The target is a cyclophilin-like domain-containing protein from Paenibacillus sp. Soil522.

Target sequence (residues unprefixed): MIKLILDNEEIIVSMYDNPTSRDLVSMLPLTLSFEEFAGKEKISYLSRKLSTESAPLNGPSVGDFAYYSPWGNLAIFYKDSGTAGNGLIVLGEIKSGKEHLANVRENFTLTIERMD

Starting antibody Fv (heavy chain H: and light chain L:, each numbered sequentially): VH: QVQLKESGPGLVAPSQSLSITCTVSGFSLTIVPINWVRQPPEKGLEWLGMIKRFGDTVYNSALKSRLSITKDNSKSQVFLKMNSLQTDDTARYYCAMEKPNRGLQYWGQGTLVTVSA VL: NIMMTQSPSSLAVSAGEKVTMSCKSSQSVLNSVHGLNFLAWYQQKPGQSPKLLIYWASYRASGVPDRFTGSGSGTDFTLTINSVQTEDLAVYYCHQSFDGGTFGGGTKLEIK

Predicted complex (target, then binder):
């Protein structure tokens, strides 16, 4: 479990166990600027690449927390989006708090932490 | 403000190499890719390639063997090198900035390179 | 490389008229992950650098007048200018960024 902190609000994410999700967790805590993408995603460009490997592609689905390797970004899918495709690695699934993201129009900052 | 400016040699002899520098300001090369595009006189636009934020490159497959794109993030400079120039490589060369796949929003003024004996 | 074919190669209209121009790609430029067509339109006025008009097939870039509309999906795309102005004299290029990059050959718009 990790939490994404937006102002005073918490968004709880259940993390899958794969090499990419473990690499992200190894970087935590992070404070990252997120921006709107196409009315469907909130994205943030990471300072480095995450580890990737050949794995079955799944997602995107609403509520997915993912890494898109072609651009080196995190993505949070909050509305309907496309289908599985090359370069998308789903890291986890939002369990609570996703409504806080859909209401944000401007760029914003998230603090991403492990849940202790 | 975001600005891009190309600086190149102007005139180059055939079979020589071309080197052009794109100097950027108003943003960091660590956050966006830079594209190179050329336009021969009275002809259309031709995409040459790009360098991504982490340094990975993608090239136009027709020109790949002759192209090299590199950058220096600390100097805010992107470099285009093209080998084995011919007269049909005469063109205005542009650098342009894009947030990935959202269009080339900022362009330099371009620099004219003439390949002539 | 994905081939991009624009038509017509040129056209002339009177100010106030509606203009449509076509761009066709040799394969789909729809990105399945994002559900977006990686297709852009550029305007290049004489003596100027290209200017982005439309990205993702139908999204207007900042500051672009609403008379410019993009449409289409997959392999077939259209740029429409609903009421052409005299300052719209330019060459219009489509560009795919789905796999590398490719510009179309351009459509030259003249105002009678």
């Amino acid at each position: 479990m990790i939490k994404l902190i937006l102002d005073n609000e918490e968004i709880i994410v259940s993390m899958y166990d794969n090499p990419t999700s473990r690499d992200l967790v190894s970087m935590l805590p992070l404070t990252l600027s997120f921006e709107e993408f196409a009315g469907k995603e909130k994205i943030s460009y990471l300072s480095r690449k995450l580890s990737t490997e050949s794995a079955p592609l799944n997602g995107p689905s609403v509520g997915d927390f993912a890494y898109y390797s072609p651009w080196g970004n995190l993505a949070i899918f909050y509305k309907d989006s496309g289908t599985a495709g090359n370069g998308l690695i789903v890291l986890g699934e939002i369990k609570s708090g996703k409504e806080h993201l859909a209401n944000v129009r401007e760029n914003f900052t998230l603090t991403i932490e492990r849940m202790d | 403000q975001v600005q891009l400016k190309e600086s190149g040699p102007g005139l180059v002899a055939p079979s020589q190499s071309l080197s052009i520098t794109c100097t950027v300001s108003g943003f960091s090369l660590t956050i966006v890719p830079i594209n190179w595009v050329r336009q021969p006189p009275e002809k259309g636009l031709e995409w040459l390639g790009m360098i991504k934020r982490f340094g990975d490159t993608v090239y136009n497959s027709a020109l790949k063997s002759r192209l090299s794109i590199t950058k220096d993030n600390s100097k805010s400079q992107v470099f285009l090198k093209m080998n084995s120039l011919q007269t049909d490589d005469t063109a205005r060369y542009y650098c342009a900035m894009e947030k990935p796949n959202r269009g080339l929003q900022y362009w330099g003024q371009g620099t004219l390179v003439t390949v002539s004996a | 490389n994905i081939m991009m074919t624009q038509s017509p190669s040129s056209l002339a209209v009177s100010a106030g008229e509606k203009v449509t121009m076509s761009c066709k790609s040799s394969q789909s430029v729809l990105n399945s992950v994002h559900g977006l067509n990686f297709l852009a339109w550029y305007q290049q006025k004489p003596g100027q650098s290209p200017k982005l008009l439309i990205y993702w097939a139908s999204y207007r870039a900042s500051g672009v007048p609403d008379r410019f509309t993009g449409s289409g999906s997959g392999t077939d795309f259209t740029l429409t200018i609903n009421s052409v102005q005299t300052e719209d004299l330019a060459v219009y290029y489509c560009h795919q960024s789905f796999d590398g990059g490719t510009f179309g050959g351009g459509t030259k718009l003249e105002i009678k």

All structures and outcomes here are model predictions, untested by experiment.

What does H:P100N do in CDR-H3?

Result: By the model, binding is about as likely as before. Proline rests against the target's Y45 and W71. Asparagine stays against W71, reaches F37 and hydrogen-bonds to Y45. Nearby, H:K99 gains contact with Y45 while H:R102 leaves F37, so gains and losses may cancel. The starting antibody remains the working design.

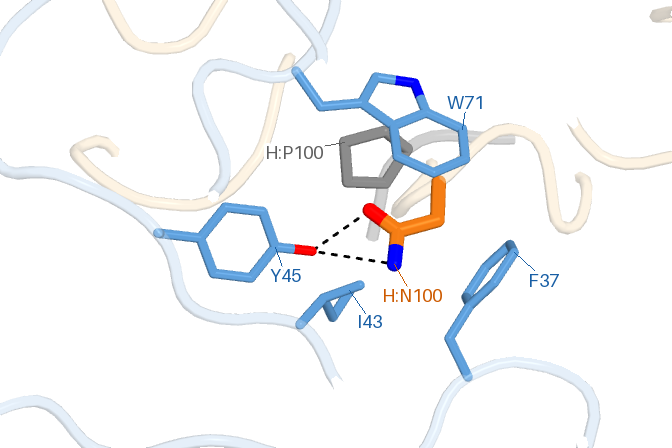
H:P100N beside F37, Y45 and W71, with the old side chain gray, the new one orange and target residues blue. Each close-up shows one of several predicted models, with close polar atoms joined by dashes; the text counts only contacts that most of the models share.

What happens when H:R53T, H:K99H and L:Y59F are combined?

Result: The variant is far less likely to bind, by the model, and is dropped. No reliable bound structure emerges. Of the replaced residues, only H:R53 in CDR-H2 makes steady contact, lying against Y45 and hydrogen-bonding to the backbone of L46 and G72. Threonine is probably too short for that job, though the three mutations are not tested separately.

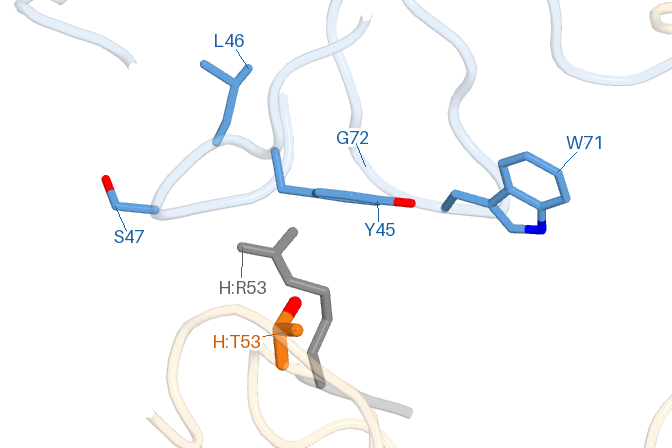
H:R53T with Y45, L46, W71 and G72.

How does L:S32G affect CDR-L1?

Result: The modelled likelihood of binding hardly moves, and serine stays. Glycine gives up the hydrogen bond to the A84 backbone but keeps the backbone-to-backbone bond with T83. That suggests the main chain matters more here than the serine hydroxyl.

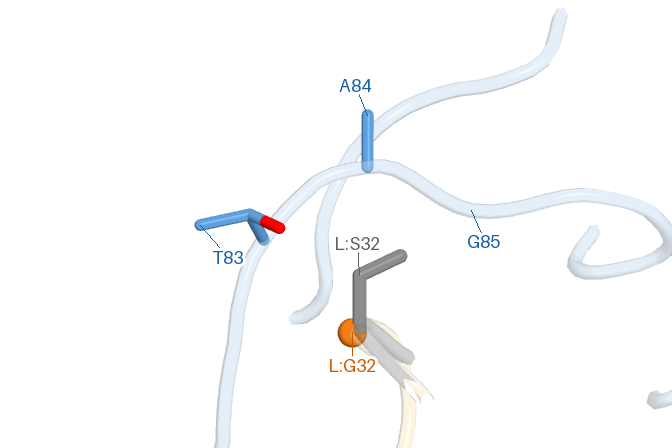
L:S32G next to T83, A84 and G85.

What about L:S32E, L:V33I and L:Y59M together?

Result: The model finds this variant less likely to bind, so it is set aside. L:E32 keeps the backbone bond with T83 but loses A84. L:I33 retains valine's packing against Y68, G85 and L88, adds P60, and bonds through its backbone to S81 instead of G82. Neither residue at L:59 contacts the target steadily.

Meanwhile, L:N31 loses its hydrogen bond to Y68. Larger side chains may nudge CDR-L1 out of place, but no single mutation can be blamed.

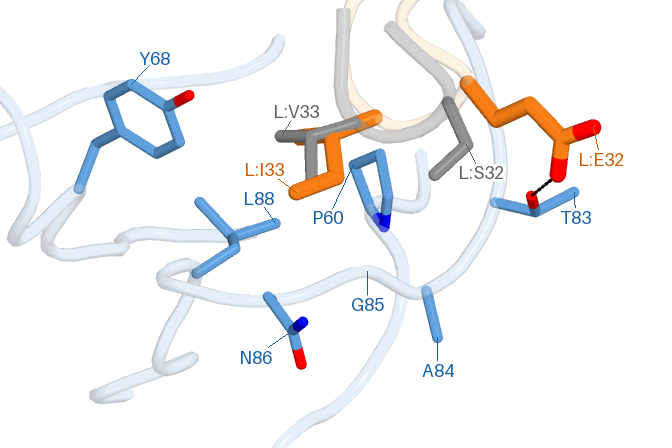
L:V33I and L:S32E among P60, Y68, T83, G85 and L88.

What follows from L:H34Y, in the same loop?

Result: Binding becomes much less likely in the model, and histidine is kept. L:H34 nestles among F37, Y68 and W71, hydrogen-bonds to E41, and bonds through its backbone to K40. With tyrosine, the model cannot place the antibody with confidence. The longer ring probably does not fit a site that suits histidine's compact mix of aromatic and polar character.

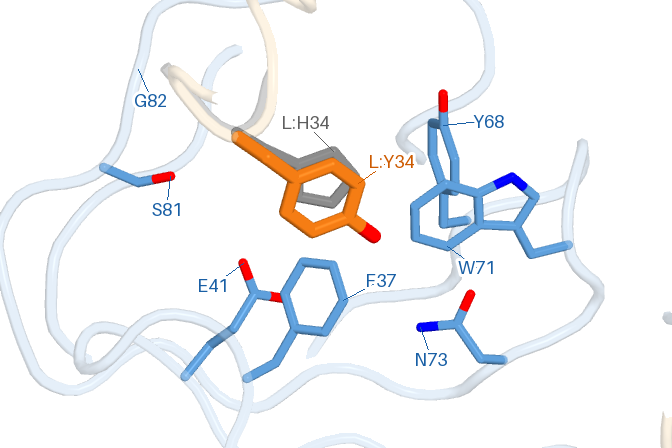
L:H34Y with F37, E41, Y68 and W71.

What is the effect of H:N101G in CDR-H3?

Result: The variant is more likely to bind, by the model, and becomes the working design. Asparagine packs against W71 and hydrogen-bonds to it, whereas glycine only grazes it. Lost contacts do not explain a gain. Possibly glycine relieves crowding around W71 or lets the loop bend more comfortably.

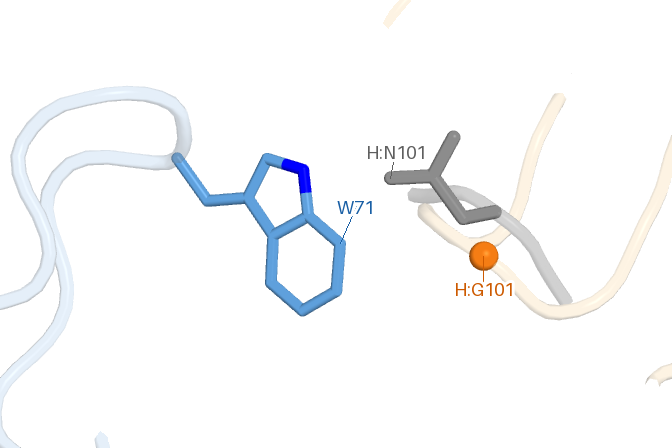
H:N101G beside W71.

And H:R102G, at the next position?

Result: This mutation leaves the antibody less likely to bind in the model and is not kept. In the working design, H:R102 forms a salt bridge with E35, leans on F37 and hydrogen-bonds to Y45. Glycine makes no lasting contact. A new backbone hydrogen bond from L:G35 to K40 apparently cannot make up for the missing side chain.

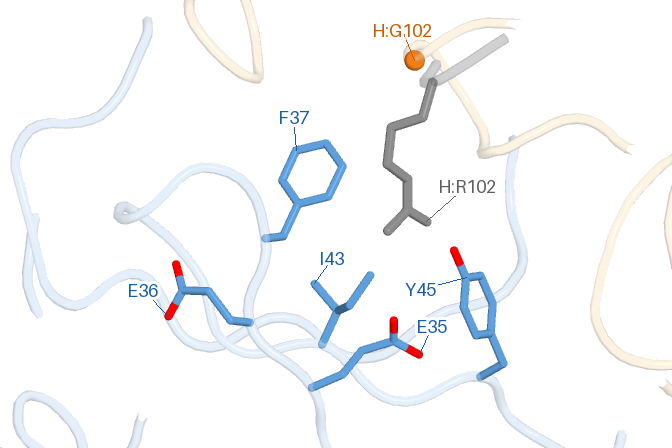
H:R102G near E35, F37 and Y45.

How does a variant with H:F54L, H:G101F and H:R102F fare?

Result: It is predicted to be less likely to bind, and the working design stands. In CDR-H2, H:F54 spans S47, R48 and K49, while leucine reaches only R48. H:F102 just brushes F37, without arginine's polar bonds. H:F101 gains packing against F37, Y68 and W71, H:P33 meets W71, and H:K52 bonds to the P70 backbone.

However, L:H34 and L:F38 lose W71, and L:H34 also loses E41. The new ring at H:101 may displace the light chain, although the other mutations could share the cost.

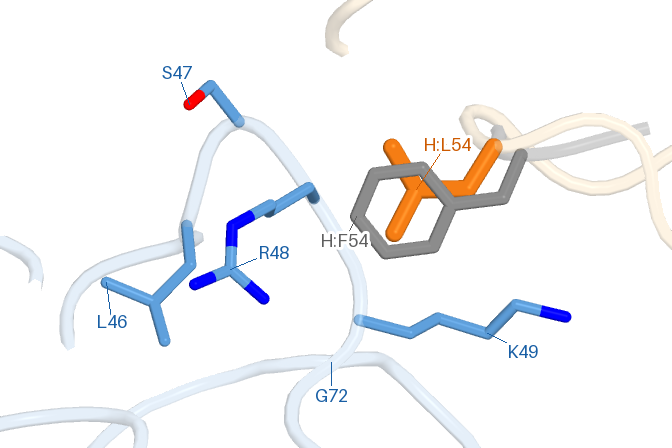
H:F54L alongside S47, R48 and K49.

What comes of combining H:P33V, H:R102Y and L:F98S?

Result: The model rates the variant more likely to bind, and all three mutations enter the working design. H:Y102 keeps arginine's packing on F37 but not its bonds to E35 and Y45. H:K99 now supplies the salt bridge to E35, and the backbones of L:V33 and L:H34 gain hydrogen bonds to S81.

H:33 in CDR-H1 and L:98 in CDR-L3 make no steady target contact before or after. Tyrosine and lysine may be dividing arginine's work between them, but the credit belongs to the set.

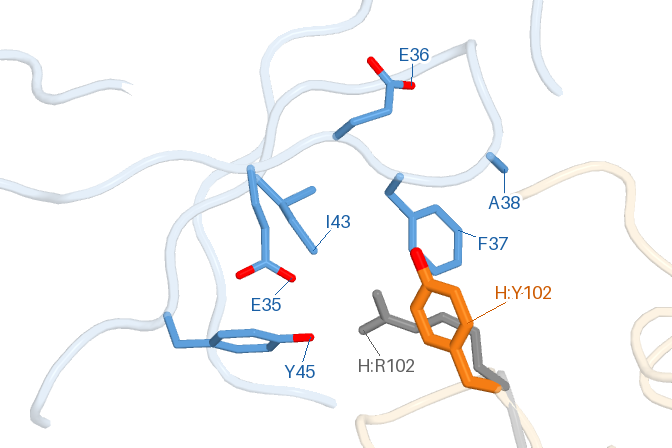
H:R102Y with E35, F37 and Y45.

Does H:V58T in CDR-H2 make a difference?

Result: Binding is roughly as likely as before, by the model, so valine remains. The two side chains are similar in shape and neither engages the target, which probably explains the tolerance.

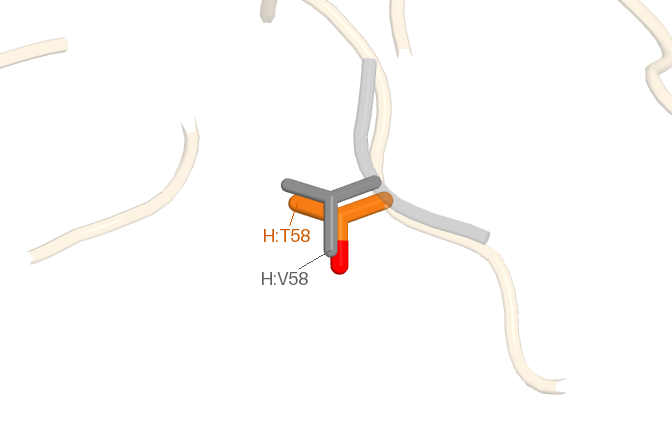
H:V58T, with no target residue close enough to be drawn.

What does H:P100S do?

Result: The predicted chance of binding is essentially unchanged, and proline is retained. Like asparagine earlier, serine trades packing on Y45 for a hydrogen bond to it, while touching F37 and W71. This position seems able to meet Y45 through either nonpolar or polar contact.

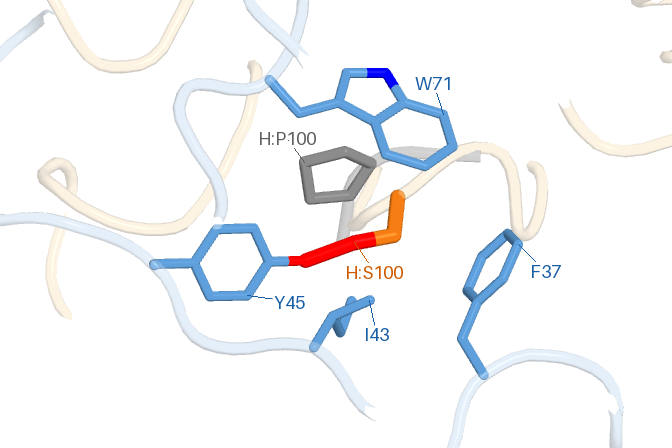
H:P100S near F37, Y45 and W71.

What if H:R53K, H:F54H and H:P100A are made at once?

Result: By the model, this variant is far less likely to bind, and it is discarded. H:K53 still lies against Y45 but loses arginine's hydrogen bonds to the backbone of L46, W71 and G72. H:H54 keeps R48 and K49 and bonds to the L46 backbone, but no longer covers S47. H:A100 holds W71 and loses Y45, while L:V33 and L:H34 lose S81.

Lysine preserves the charge but lacks arginine's broad, flat group of hydrogen-bond donors. That is a plausible cause, though this variant does not isolate it.

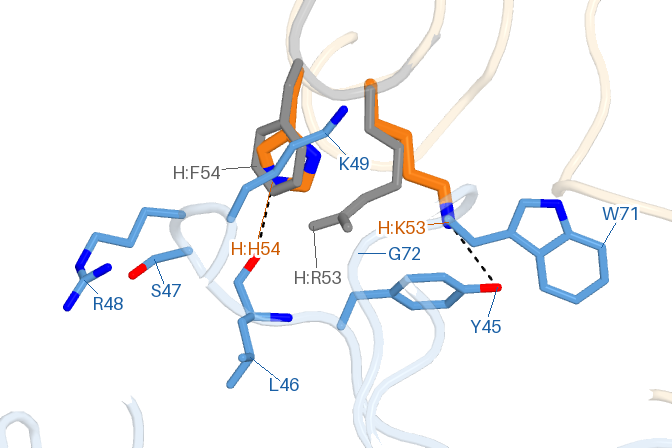
H:F54H and H:R53K with Y45, L46, S47, R48, K49, W71 and G72.

How does H:E98Q, at the base of CDR-H3, play out?

Result: Glutamine makes the antibody more likely to bind in the model and is carried into the working design. Neither residue has steady contact with the target, so contacts offer no explanation. Removing a negative charge might ease the approach to acidic E35 or help the loop settle.

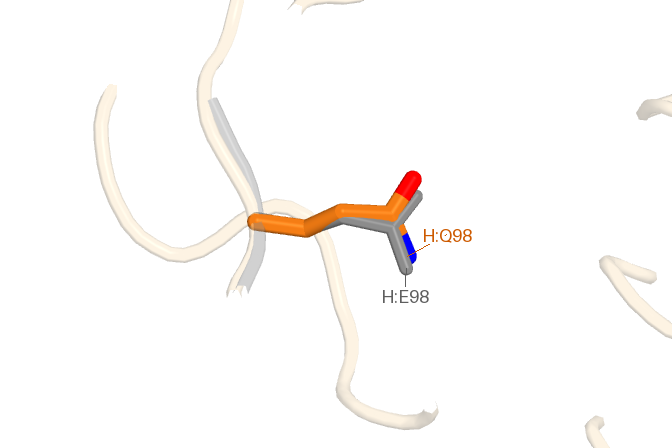
H:E98Q, with no target residue within drawing range.

What does H:G101N do in this background?

Result: Restoring asparagine makes binding less likely, by the model, so glycine stays. Where glycine only skims W71, asparagine packs against F37 and W71 and hydrogen-bonds to the latter. Yet L:H34 and L:F38 both lose W71. They held it alongside asparagine in the starting antibody, so this apparent competition depends on the surroundings, but glycine is preferred in both backgrounds.

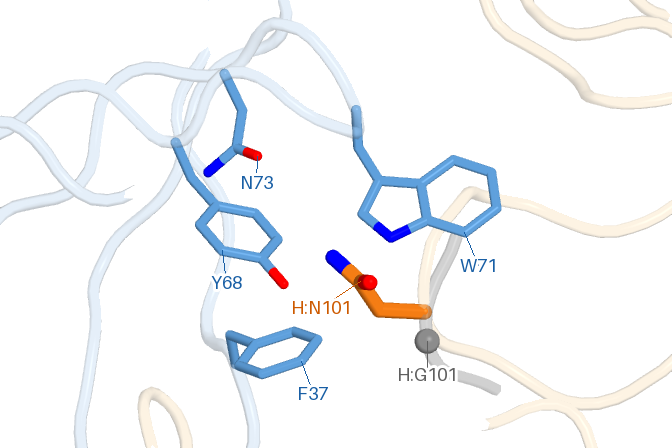
H:G101N with F37, Y68 and W71.

And what about H:G101H?

Result: The model judges the variant much less likely to bind, and glycine stays again. Histidine fills in against F37, Y68 and W71 and hydrogen-bonds to W71, which H:V33 and H:K52 now touch too. Once more, L:H34 and L:F38 lose W71. As with phenylalanine and asparagine, a side chain here seems to gain its contacts at the light chain's expense.

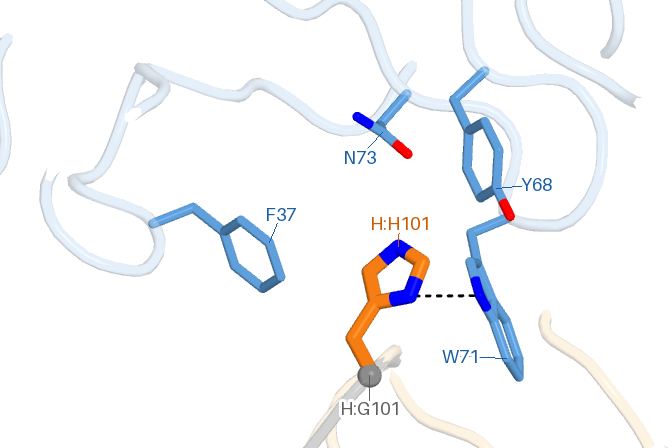
H:G101H among F37, Y68 and W71.

The best design overall carries H:P33V, H:E98Q, H:N101G, H:R102Y and L:F98S. By the model, it is far more likely to bind than the starting antibody, and its interface is predicted with confidence.

Final sequences: VH: QVQLKESGPGLVAPSQSLSITCTVSGFSLTIVVINWVRQPPEKGLEWLGMIKRFGDTVYNSALKSRLSITKDNSKSQVFLKMNSLQTDDTARYYCAMQKPGYGLQYWGQGTLVTVSA VL: NIMMTQSPSSLAVSAGEKVTMSCKSSQSVLNSVHGLNFLAWYQQKPGQSPKLLIYWASYRASGVPDRFTGSGSGTDFTLTINSVQTEDLAVYYCHQSSDGGTFGGGTKLEIK

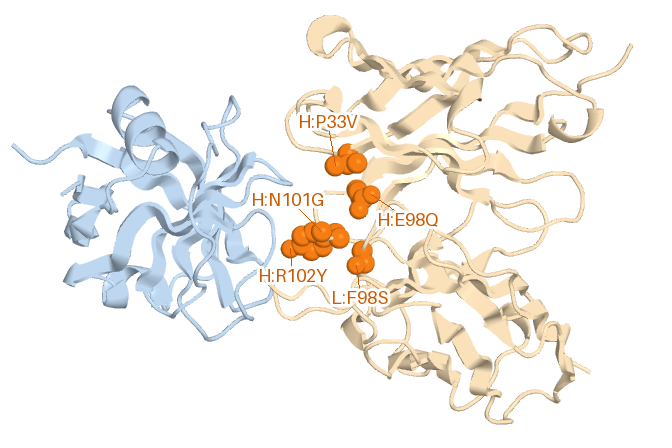
The whole final complex, with the target pale blue, the binder pale orange and side chains that differ from the start as orange spheres.

The predictions favor a binder that covers the target's aromatic F37, Y45, Y68 and W71 without crowding them. On the light chain, that means a compact histidine at L:34 that also bonds to E41, a small hydrophobic L:V33 against Y68 and L88, and a polar L:N31 bonding to Y68. Hydrophobic L:L36 and L:W56 cover F37, and aromatic L:F38 meets W71.

On the heavy chain, they favor arginine at H:53 for Y45 and the nearby backbone, phenylalanine at H:54 across S47 to K49, and the charge pairs H:D56 with K49 and H:K99 with E35. CDR-H3 does best with neutral glutamine at H:98, glycine at H:101 and a large side chain, such as tyrosine, against F37 at H:102. There is some latitude at H:100, H:58 and L:32.

The predictions argue against tyrosine at L:34, added bulk at H:101 and glycine at H:102. Replacing H:R53 or H:F54 also looks risky, though those mutations appear only in combinations.